# Nanobody variants against a bacteriophage protein

The target was a bacteriophage protein with this sequence: MNEKSNIGNIASGRRIAQCWYSATEYDQIKSVMDDGHKLPSRYEDWRAGAEQREDQVRRAGGTPVRIAFDLAEFRRFCAHFRVPLDADTRSKFAALKSQIDAEAGSEPGTGVH

The starting nanobody was: EVQLVESGGGVVQPGGSLRLSCAASGFTVSDYFMYWYRQAAGIERELIAYIFFFGSTGYVDSVKGRFTISRDNSENTMYLQMNSLRAEDTGLYYCARYDIELLPRPSTVRINKHWGQGTLVTVSS

Predicted starting complex, target first:
Amino acid sequence: MNEKSNIGNIASGRRIAQCWYSATEYDQIKSVMDDGHKLPSRYEDWRAGAEQREDQVRRAGGTPVRIAFDLAEFRRFCAHFRVPLDADTRSKFAALKSQIDAEAGSEPGTGVH
Amino acid sequence: EVQLVESGGGVVQPGGSLRLSCAASGFTVSDYFMYWYRQAAGIERELIAYIFFFGSTGYVDSVKGRFTISRDNSENTMYLQMNSLRAEDTGLYYCARYDIELLPRPSTVRINKHWGQGTLVTVSS
Repeated sequence: MNEKSNIGNIASGRRIAQCWYSATEYDQIKSVMDDGHKLPSRYEDWRAGAEQREDQVRRAGGTPVRIAFDLAEFRRFCAHFRVPLDADTRSKFAALKSQIDAEAGSEPGTGVH
Repeated sequence: EVQLVESGGGVVQPGGSLRLSCAASGFTVSDYFMYWYRQAAGIERELIAYIFFFGSTGYVDSVKGRFTISRDNSENTMYLQMNSLRAEDTGLYYCARYDIELLPRPSTVRINKHWGQGTLVTVSS
């Protein structure tokens, strides 16, 4: 018995996940990403932008979801799928984790600030 | 051909223990996201525990501290150790393999689920 589903951006009301970095790990996370030069130099600038994206999601009728980012877990994910450490991969990782949390009945990002 | 065969179900009294097995063929268990689900009569299947290829595990609140998921790579088998069983644990227990495809479309993944046939657990006095 096989079931298939796609996870991504579709209808209004959809959960829209993004990776949520801790302030203490942000510089290390940025330094190892293949697209790290595109990330803001300061955590506070990244966080302000991320909060604006949450507001945009809410205004479009979606539910923003914060996925606490674990760099070691992400590195293993990227090695397994043989994909670069970049924004598209981070978005896919967040979307997958959000779906798993939703199935487990957990609120993703609870306690993430 | 991908196959998942659950075993180890049976009848136990409340407070008892069972160990379920999920024997896999056609793939290596440690390369995948693996899950245990259960289905009580008249209810949709519910996730109860998972183990990821990189070793992270998780449980729903109703089984935390009582159930332990694990795997044995040499036997290509995932396990669910169930202790302190309760009547509400009665149901058909399934293992599942998630296939994750990273699609070219931005921020999009596809999940395919492969299920076993299930093994029945009955907790009654």

All structures and binding effects described here were computed rather than measured.

## Contacts along the target's helices

The first variant carried Y98R in the binder's CDR3 loop, where Tyr98 had hydrogen-bonded to target Glu103. The predicted verdict was reduced binding, so the starting design remained the reference, the best design so far. Arg98 formed a salt bridge with the same glutamate. A charge pair need not repay the cost of shedding water, and this one may not have.

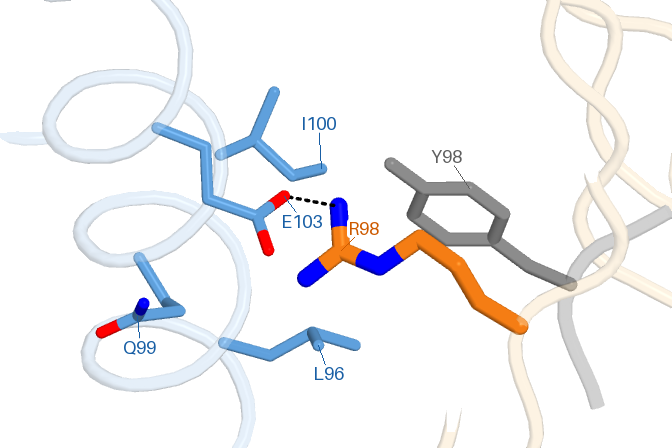
Y98R is shown with the old side chain gray, the new one orange, and target Leu96, Gln99, Ile100 and Glu103 blue. Here and below, any dashes link polar atoms that lie close in one sampled model; the description keeps to bonds found in a majority of the models.

F33I replaced a CDR1 ring that lay against target Leu96 and Ile100. For this variant, the predicted affinity held steady, and the reference was kept. Ile33 only grazed those residues, and the binder shifted, losing contacts with target Asn6 and Ile7 while its Ile111 reached target Gln99. The gains and losses may have cancelled.

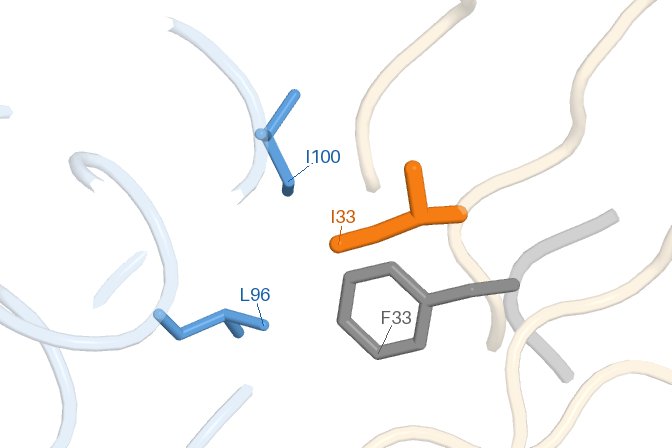
F33I is shown beside target Leu96 and Ile100.

The next variant combined F54E in CDR2 with T108K and N112R in CDR3. Phe54 had rested on target Glu73 and Arg76, Thr108 on target Gly8, and Asn112 on target Lys4. Looking at these edits together, the computed verdict was unfavorable. The binder shifted, Glu54 kept only target Arg76, and the other new side chains found little to hold. Repulsion between Glu54 and target Glu73 was plausible, but no edit was isolated.

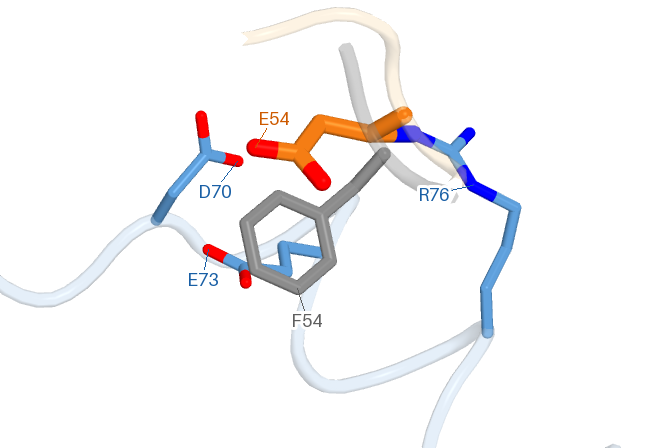
F54E is shown near target Asp70, Glu73 and Arg76, with the old binder laid onto the new pose.

## CDR3 and its neighbours

I111H changed a residue that paired its backbone with target Ser5 and set its side chain against target Ile7 and Leu96. The predicted verdict was greatly reduced binding. The complex could not be placed reliably, leaving the new contacts unknown. A polar ring probably suited those hydrophobic neighbours poorly.

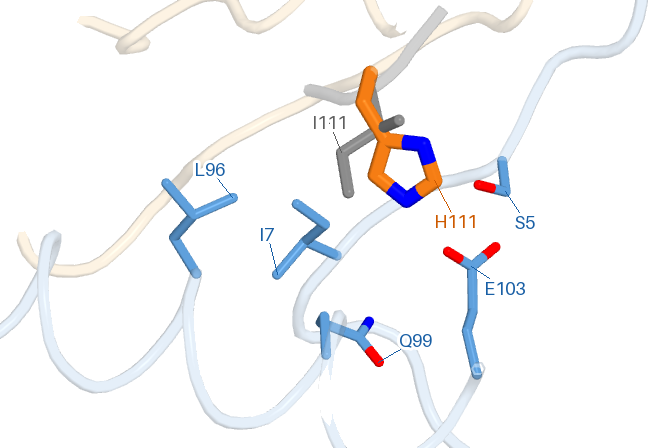
I111H is shown with target Ser5, Ile7, Leu96, Gln99 and Glu103.

L102I moved the branch point of a side chain nestled among target Phe77, Phe81, Val83 and Lys92. For this variant, the modelled affinity declined. Ile102 kept the same partners, but binder His114 and Trp115 lost their hydrogen bonds to target Asn2 and Met1. The local contacts did not explain the decline, although branching nearer the backbone might have strained the loop.

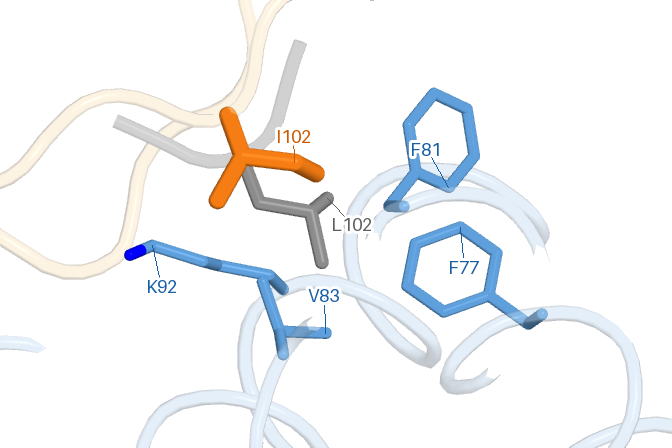
L102I is shown among target Phe77, Phe81, Val83 and Lys92, with the old binder laid onto the new pose.

N112P replaced the asparagine that leaned on target Lys4. Looking at N112P, the predicted binding verdict was strongly unfavorable, and no dependable arrangement of the complex emerged. In the reference, the flanking Ile111 and Lys113 made backbone hydrogen bonds with target Ser5 and Glu3. Proline restricts the backbone and lacks an amide hydrogen, so it probably disrupted this strand-like pairing.

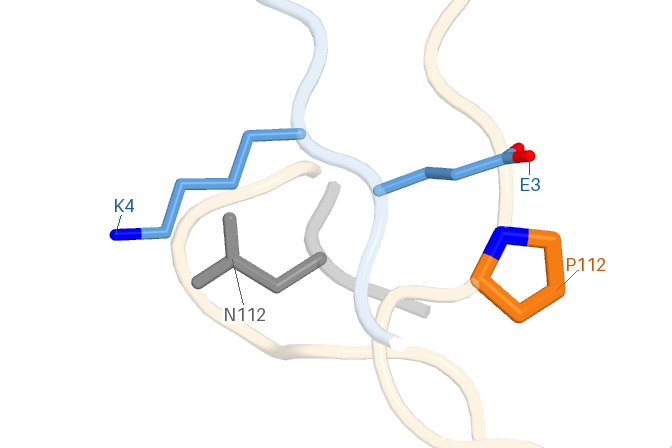
N112P is shown near target Glu3 and Lys4, with the variant laid onto the earlier design's pose.

F52M, Y98N and S107G came together. Phe52 had contacted target Ile100, Tyr98 had bonded to target Glu103, and Ser107 had brushed the target around Ile7 and Ser91. The verdict was improved predicted binding, and this variant became the reference.

None of the new residues made firm contact. Instead, binder Tyr37 settled against target Glu103 and binder Ile111 against target Gln99, while contacts with target Asn6 and Ile7 were lost. Smaller or more flexible residues may have let their neighbours sit closer to the helix, but the credit belonged to the set.

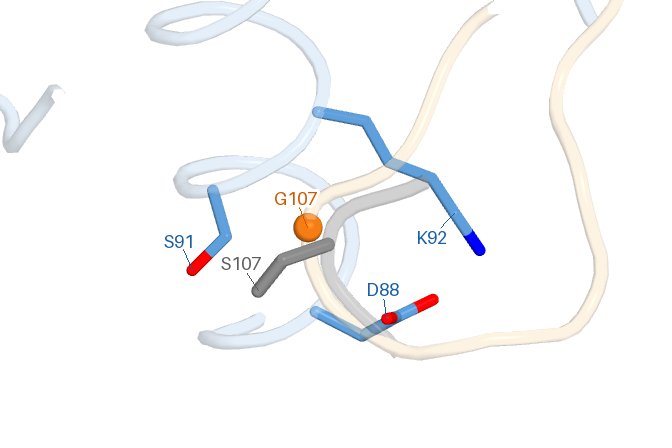
S107G is shown near target Asp88, Ser91 and Lys92.

T108N altered a threonine that now only skimmed target Lys92. For this variant, the expected affinity declined, and the edit was dropped. Asn108 remained just as peripheral, while binder Arg105 and Gly107 gained backbone hydrogen bonds to target Lys92 and Ser91. These contacts did not account for the loss.

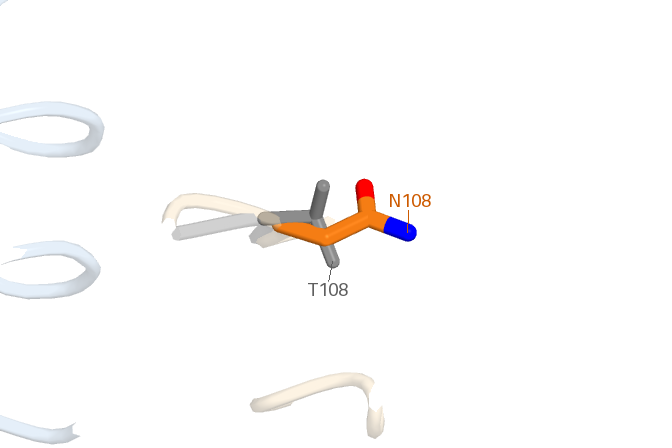
T108N is shown with no target residue close enough to be drawn.

## The hydrophobic face around target Phe81 and Leu96

F33L again replaced the CDR1 ring lying on target Leu96 and Ile100. Looking at F33L, the computed binding verdict was favorable, and the edit joined the reference. Leu33 kept the contact with target Ile100, and binder Val109 gained a backbone hydrogen bond to target Gln99. Leucine's shape may have allowed a better fit. The neutral F33I came from an earlier reference, so the two isomers were not compared directly.

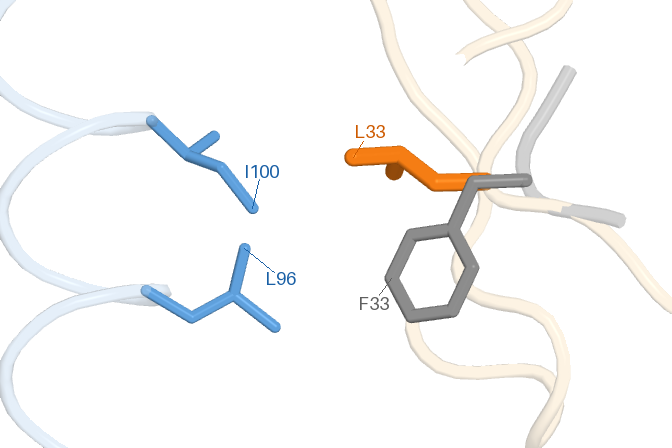
F33L is shown beside target Leu96 and Ile100.

L102P, L103F and P106S all fell in CDR3. Leu102 had sat against target Phe77, Phe81 and Lys92, the Leu103 backbone had bonded to that lysine, and Pro106 had grazed target Asp88 and Ser91. The predicted verdict was sharply reduced binding, with no trustworthy placement of the binder. Adding one proline and removing another may have reshaped the loop, though the individual effects could not be separated.

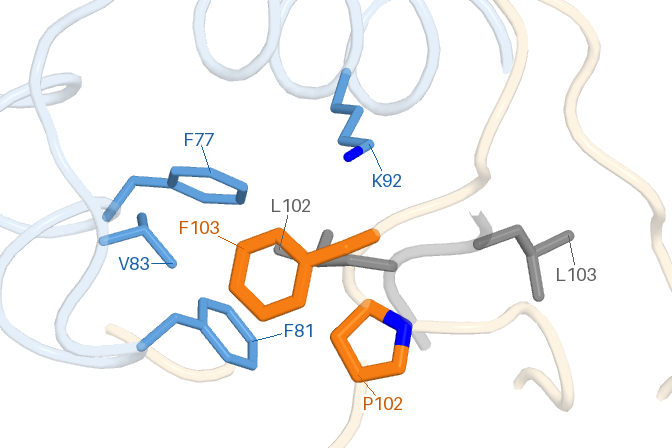
L102P and L103F are shown with target Phe77, Phe81, Val83 and Lys92.

F53L removed a CDR2 ring that met target Phe77, His80 and Phe81. For this variant, the predicted affinity held steady, and Phe53 stayed. Leu53 retained only target His80, suggesting that the wider aromatic contact added little.

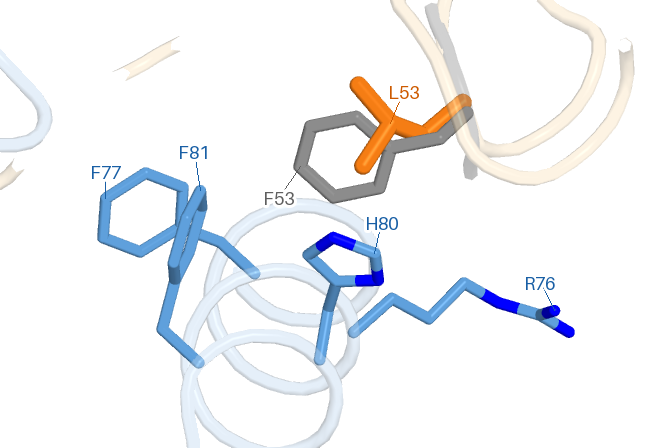
F53L is shown with target Arg76, Phe77, His80 and Phe81.

I100V shortened the binder's Ile100, which touched target Phe81 and Leu96. Looking at I100V, the modelled binding verdict was neutral, leaving the reference unchanged. Val100 reached both partners, so the extra carbon appeared dispensable.

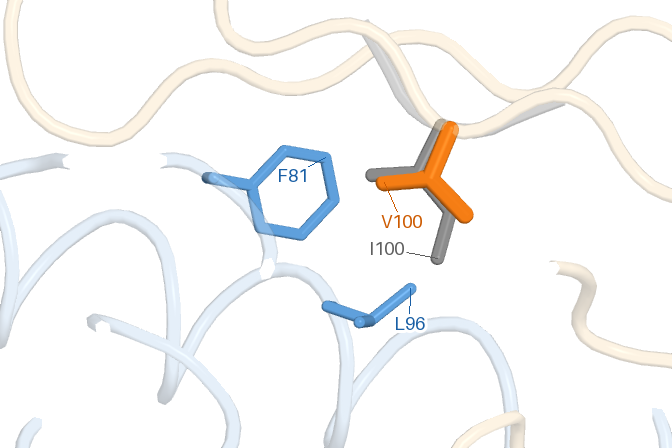
I100V is shown beside target Phe81 and Leu96.

Another variant joined I100Y, P104S and G107Q. Binder Ile100 had rested on target Phe81 and Leu96, Pro104 had brushed target Lys92, and the Gly107 backbone had bonded to target Ser91. The computed verdict was greatly reduced binding.

Tyr100 kept the old partners and added target Ile100, while Gln107 bonded to the backbone of target Ala17 instead. Binder Phe53 traded target Phe81 for Arg76, and binder Val109 lost target Lys92 and Ala95. The added bulk may have displaced neighbouring residues, but no single edit could be blamed.

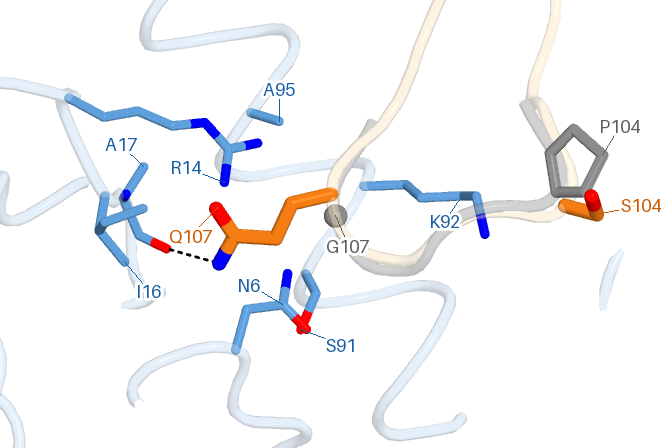
G107Q and P104S are shown with target residues including Ala17, Ser91, Lys92 and Ala95.

Y35K, L103E and I111Y were made together. Tyr35 had hydrogen-bonded to target Glu103, the Leu103 backbone had bonded to target Lys92, and Ile111 had lain on target Leu96 and Gln99. For this variant, the predicted affinity declined.

Glu103 of the binder formed a salt bridge with target Lys92, but Lys35 and Tyr111 made no lasting contact, and Val109 lost its hold on target Ala95, Leu96 and Gln99. The new charge pair apparently could not offset those losses.

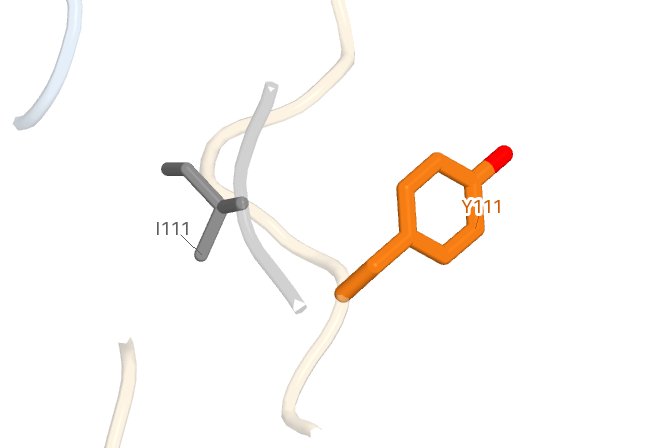
I111Y is shown with the old binder laid onto the new pose and no target residue near enough to be drawn.

V109Y enlarged a valine that fitted against target Lys92, Ala95 and Leu96 and bonded through its backbone to target Gln99. Looking at V109Y, the predicted binding verdict was strongly unfavorable. Tyr109 touched target Ala95, Leu96 and Gln99, but the hydrogen bond vanished, the binder shifted, and its Ile111 left target Leu96. The ring was probably too large for the space.

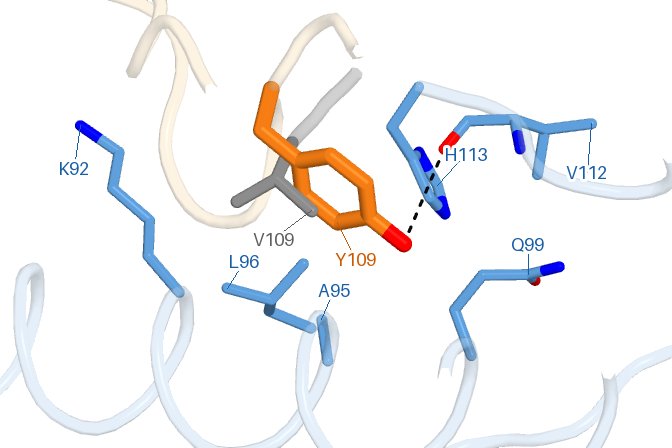
V109Y is shown with target residues including Lys92, Ala95, Leu96 and Gln99.

## CDR2 and the charged edges of the site

F54A removed the ring resting on target Glu73 and Arg76. The predicted verdict was improved binding, and the edit was carried into the reference. Ala54 touched both residues and target Ala72, and its backbone hydrogen-bonded to the glutamate. Binder Ser30, Tyr32 and Met52 gained contacts with target Arg76, His80 and Lys97, respectively, although Phe53 lost target Phe81.

A small side chain probably let the loop's backbone approach the helix. The glutamate tried here earlier, alongside other edits, had also removed the ring but was longer than alanine and charged.

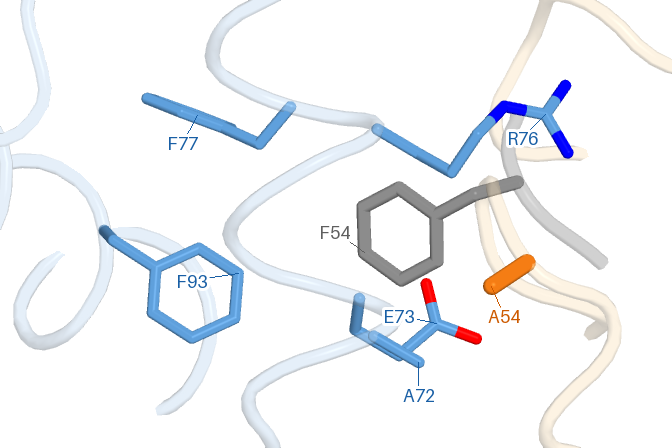
F54A is shown with target Ala72, Glu73, Arg76, Phe77 and Phe93.

Y32N, Y50F and G55N formed the next variant. Tyr32 had contacted target His80, Tyr50 had contacted target Ile100, and the Gly55 backbone had bonded to target Glu73. For this variant, the computed affinity declined steeply.

Phe50 kept its contact, but Asn32 and Asn55 had no stable partner, and the backbone bonds from binder residues 53 and 54 to the target were lost. Replacing glycine may have distorted the turn, although the accompanying edits could also have contributed.

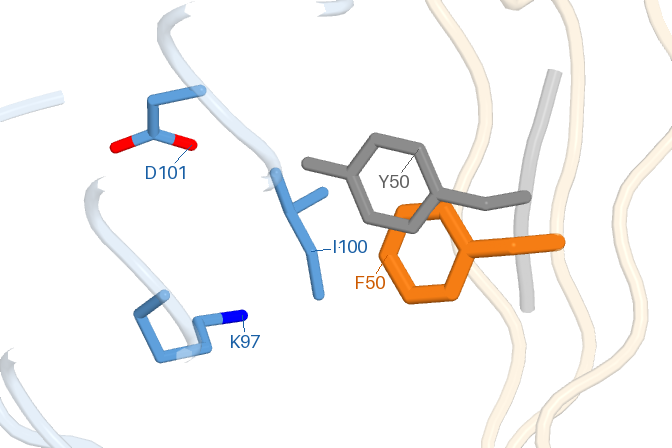
Y50F is shown beside target Lys97, Ile100 and Asp101.

R105S removed a positive charge in CDR3 that sat near target Arg14. Looking at R105S, the predicted binding verdict was neutral, and Arg105 stayed. Ser105 made only glancing contact with target Asp88 and Lys92. The like charges had probably cost little, perhaps because water screened them.

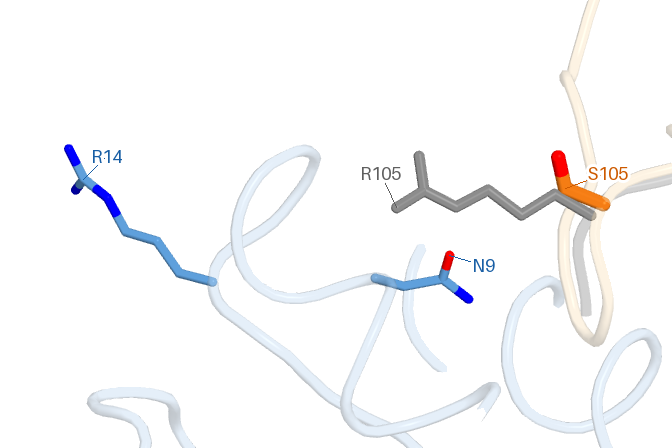
R105S is shown near target Asn9 and Arg14.

G55F changed only the glycine whose backbone bonded to target Glu73. The modelled verdict was reduced binding, and the reference stood. Phe55 lay against target Arg76, and binder Tyr35 gained a hydrogen bond to target Glu103. However, binder residues 53 and 55 lost their backbone bonds to the target, and Tyr32 left target His80. Together with the variant containing G55N, this suggested that the turn relied on glycine's small size or flexibility.

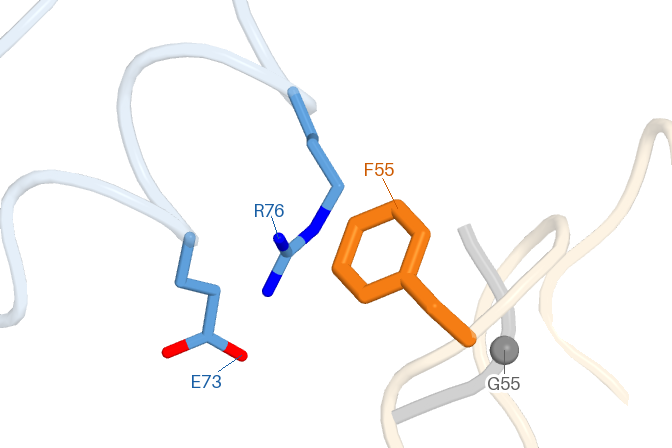
G55F is shown near target Glu73 and Arg76, with the old binder laid onto the new pose.

## The whole interface

The highest-ranked design carried F33L, F52M, F54A, Y98N and S107G, and was predicted to bind far better than the start, with a confidently modelled interface.

Its sequence was: EVQLVESGGGVVQPGGSLRLSCAASGFTVSDYLMYWYRQAAGIERELIAYIMFAGSTGYVDSVKGRFTISRDNSENTMYLQMNSLRAEDTGLYYCARNDIELLPRPGTVRINKHWGQGTLVTVSS

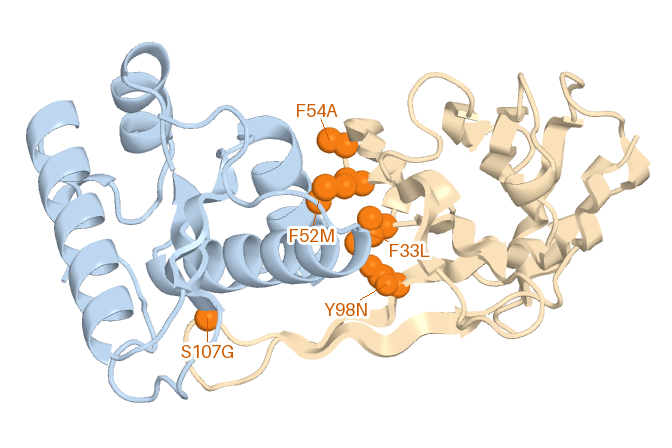
The final complex is shown with the target pale blue, the binder pale orange, and side chains that differ from the start as orange spheres.

The predictions favored moderately sized aliphatic side chains against the target's helices. Binder Ile100 and Leu102 covered the patch around target Phe81, Val109 and Ile111 met target Leu96 and Gln99, and Leu33 lay on target Ile100. In the binder, position 100 tolerated valine and position 53 leucine, whereas position 102 preferred leucine to isoleucine. Met52, Asn98 and Gly107 were supported only as a group.

At the charged edge, the predictions favored a compact CDR2 turn, with Ala54 and Gly55 apparently letting its backbone bond to target Glu73 and Arg76. Target Glu103 was met by binder Tyr37 and Lys113, neither of which was varied. The predictions argued against rings at binder positions 55, 109 and 111, new prolines in the contacting stretches of CDR3, and salt bridges gained at the expense of close packing.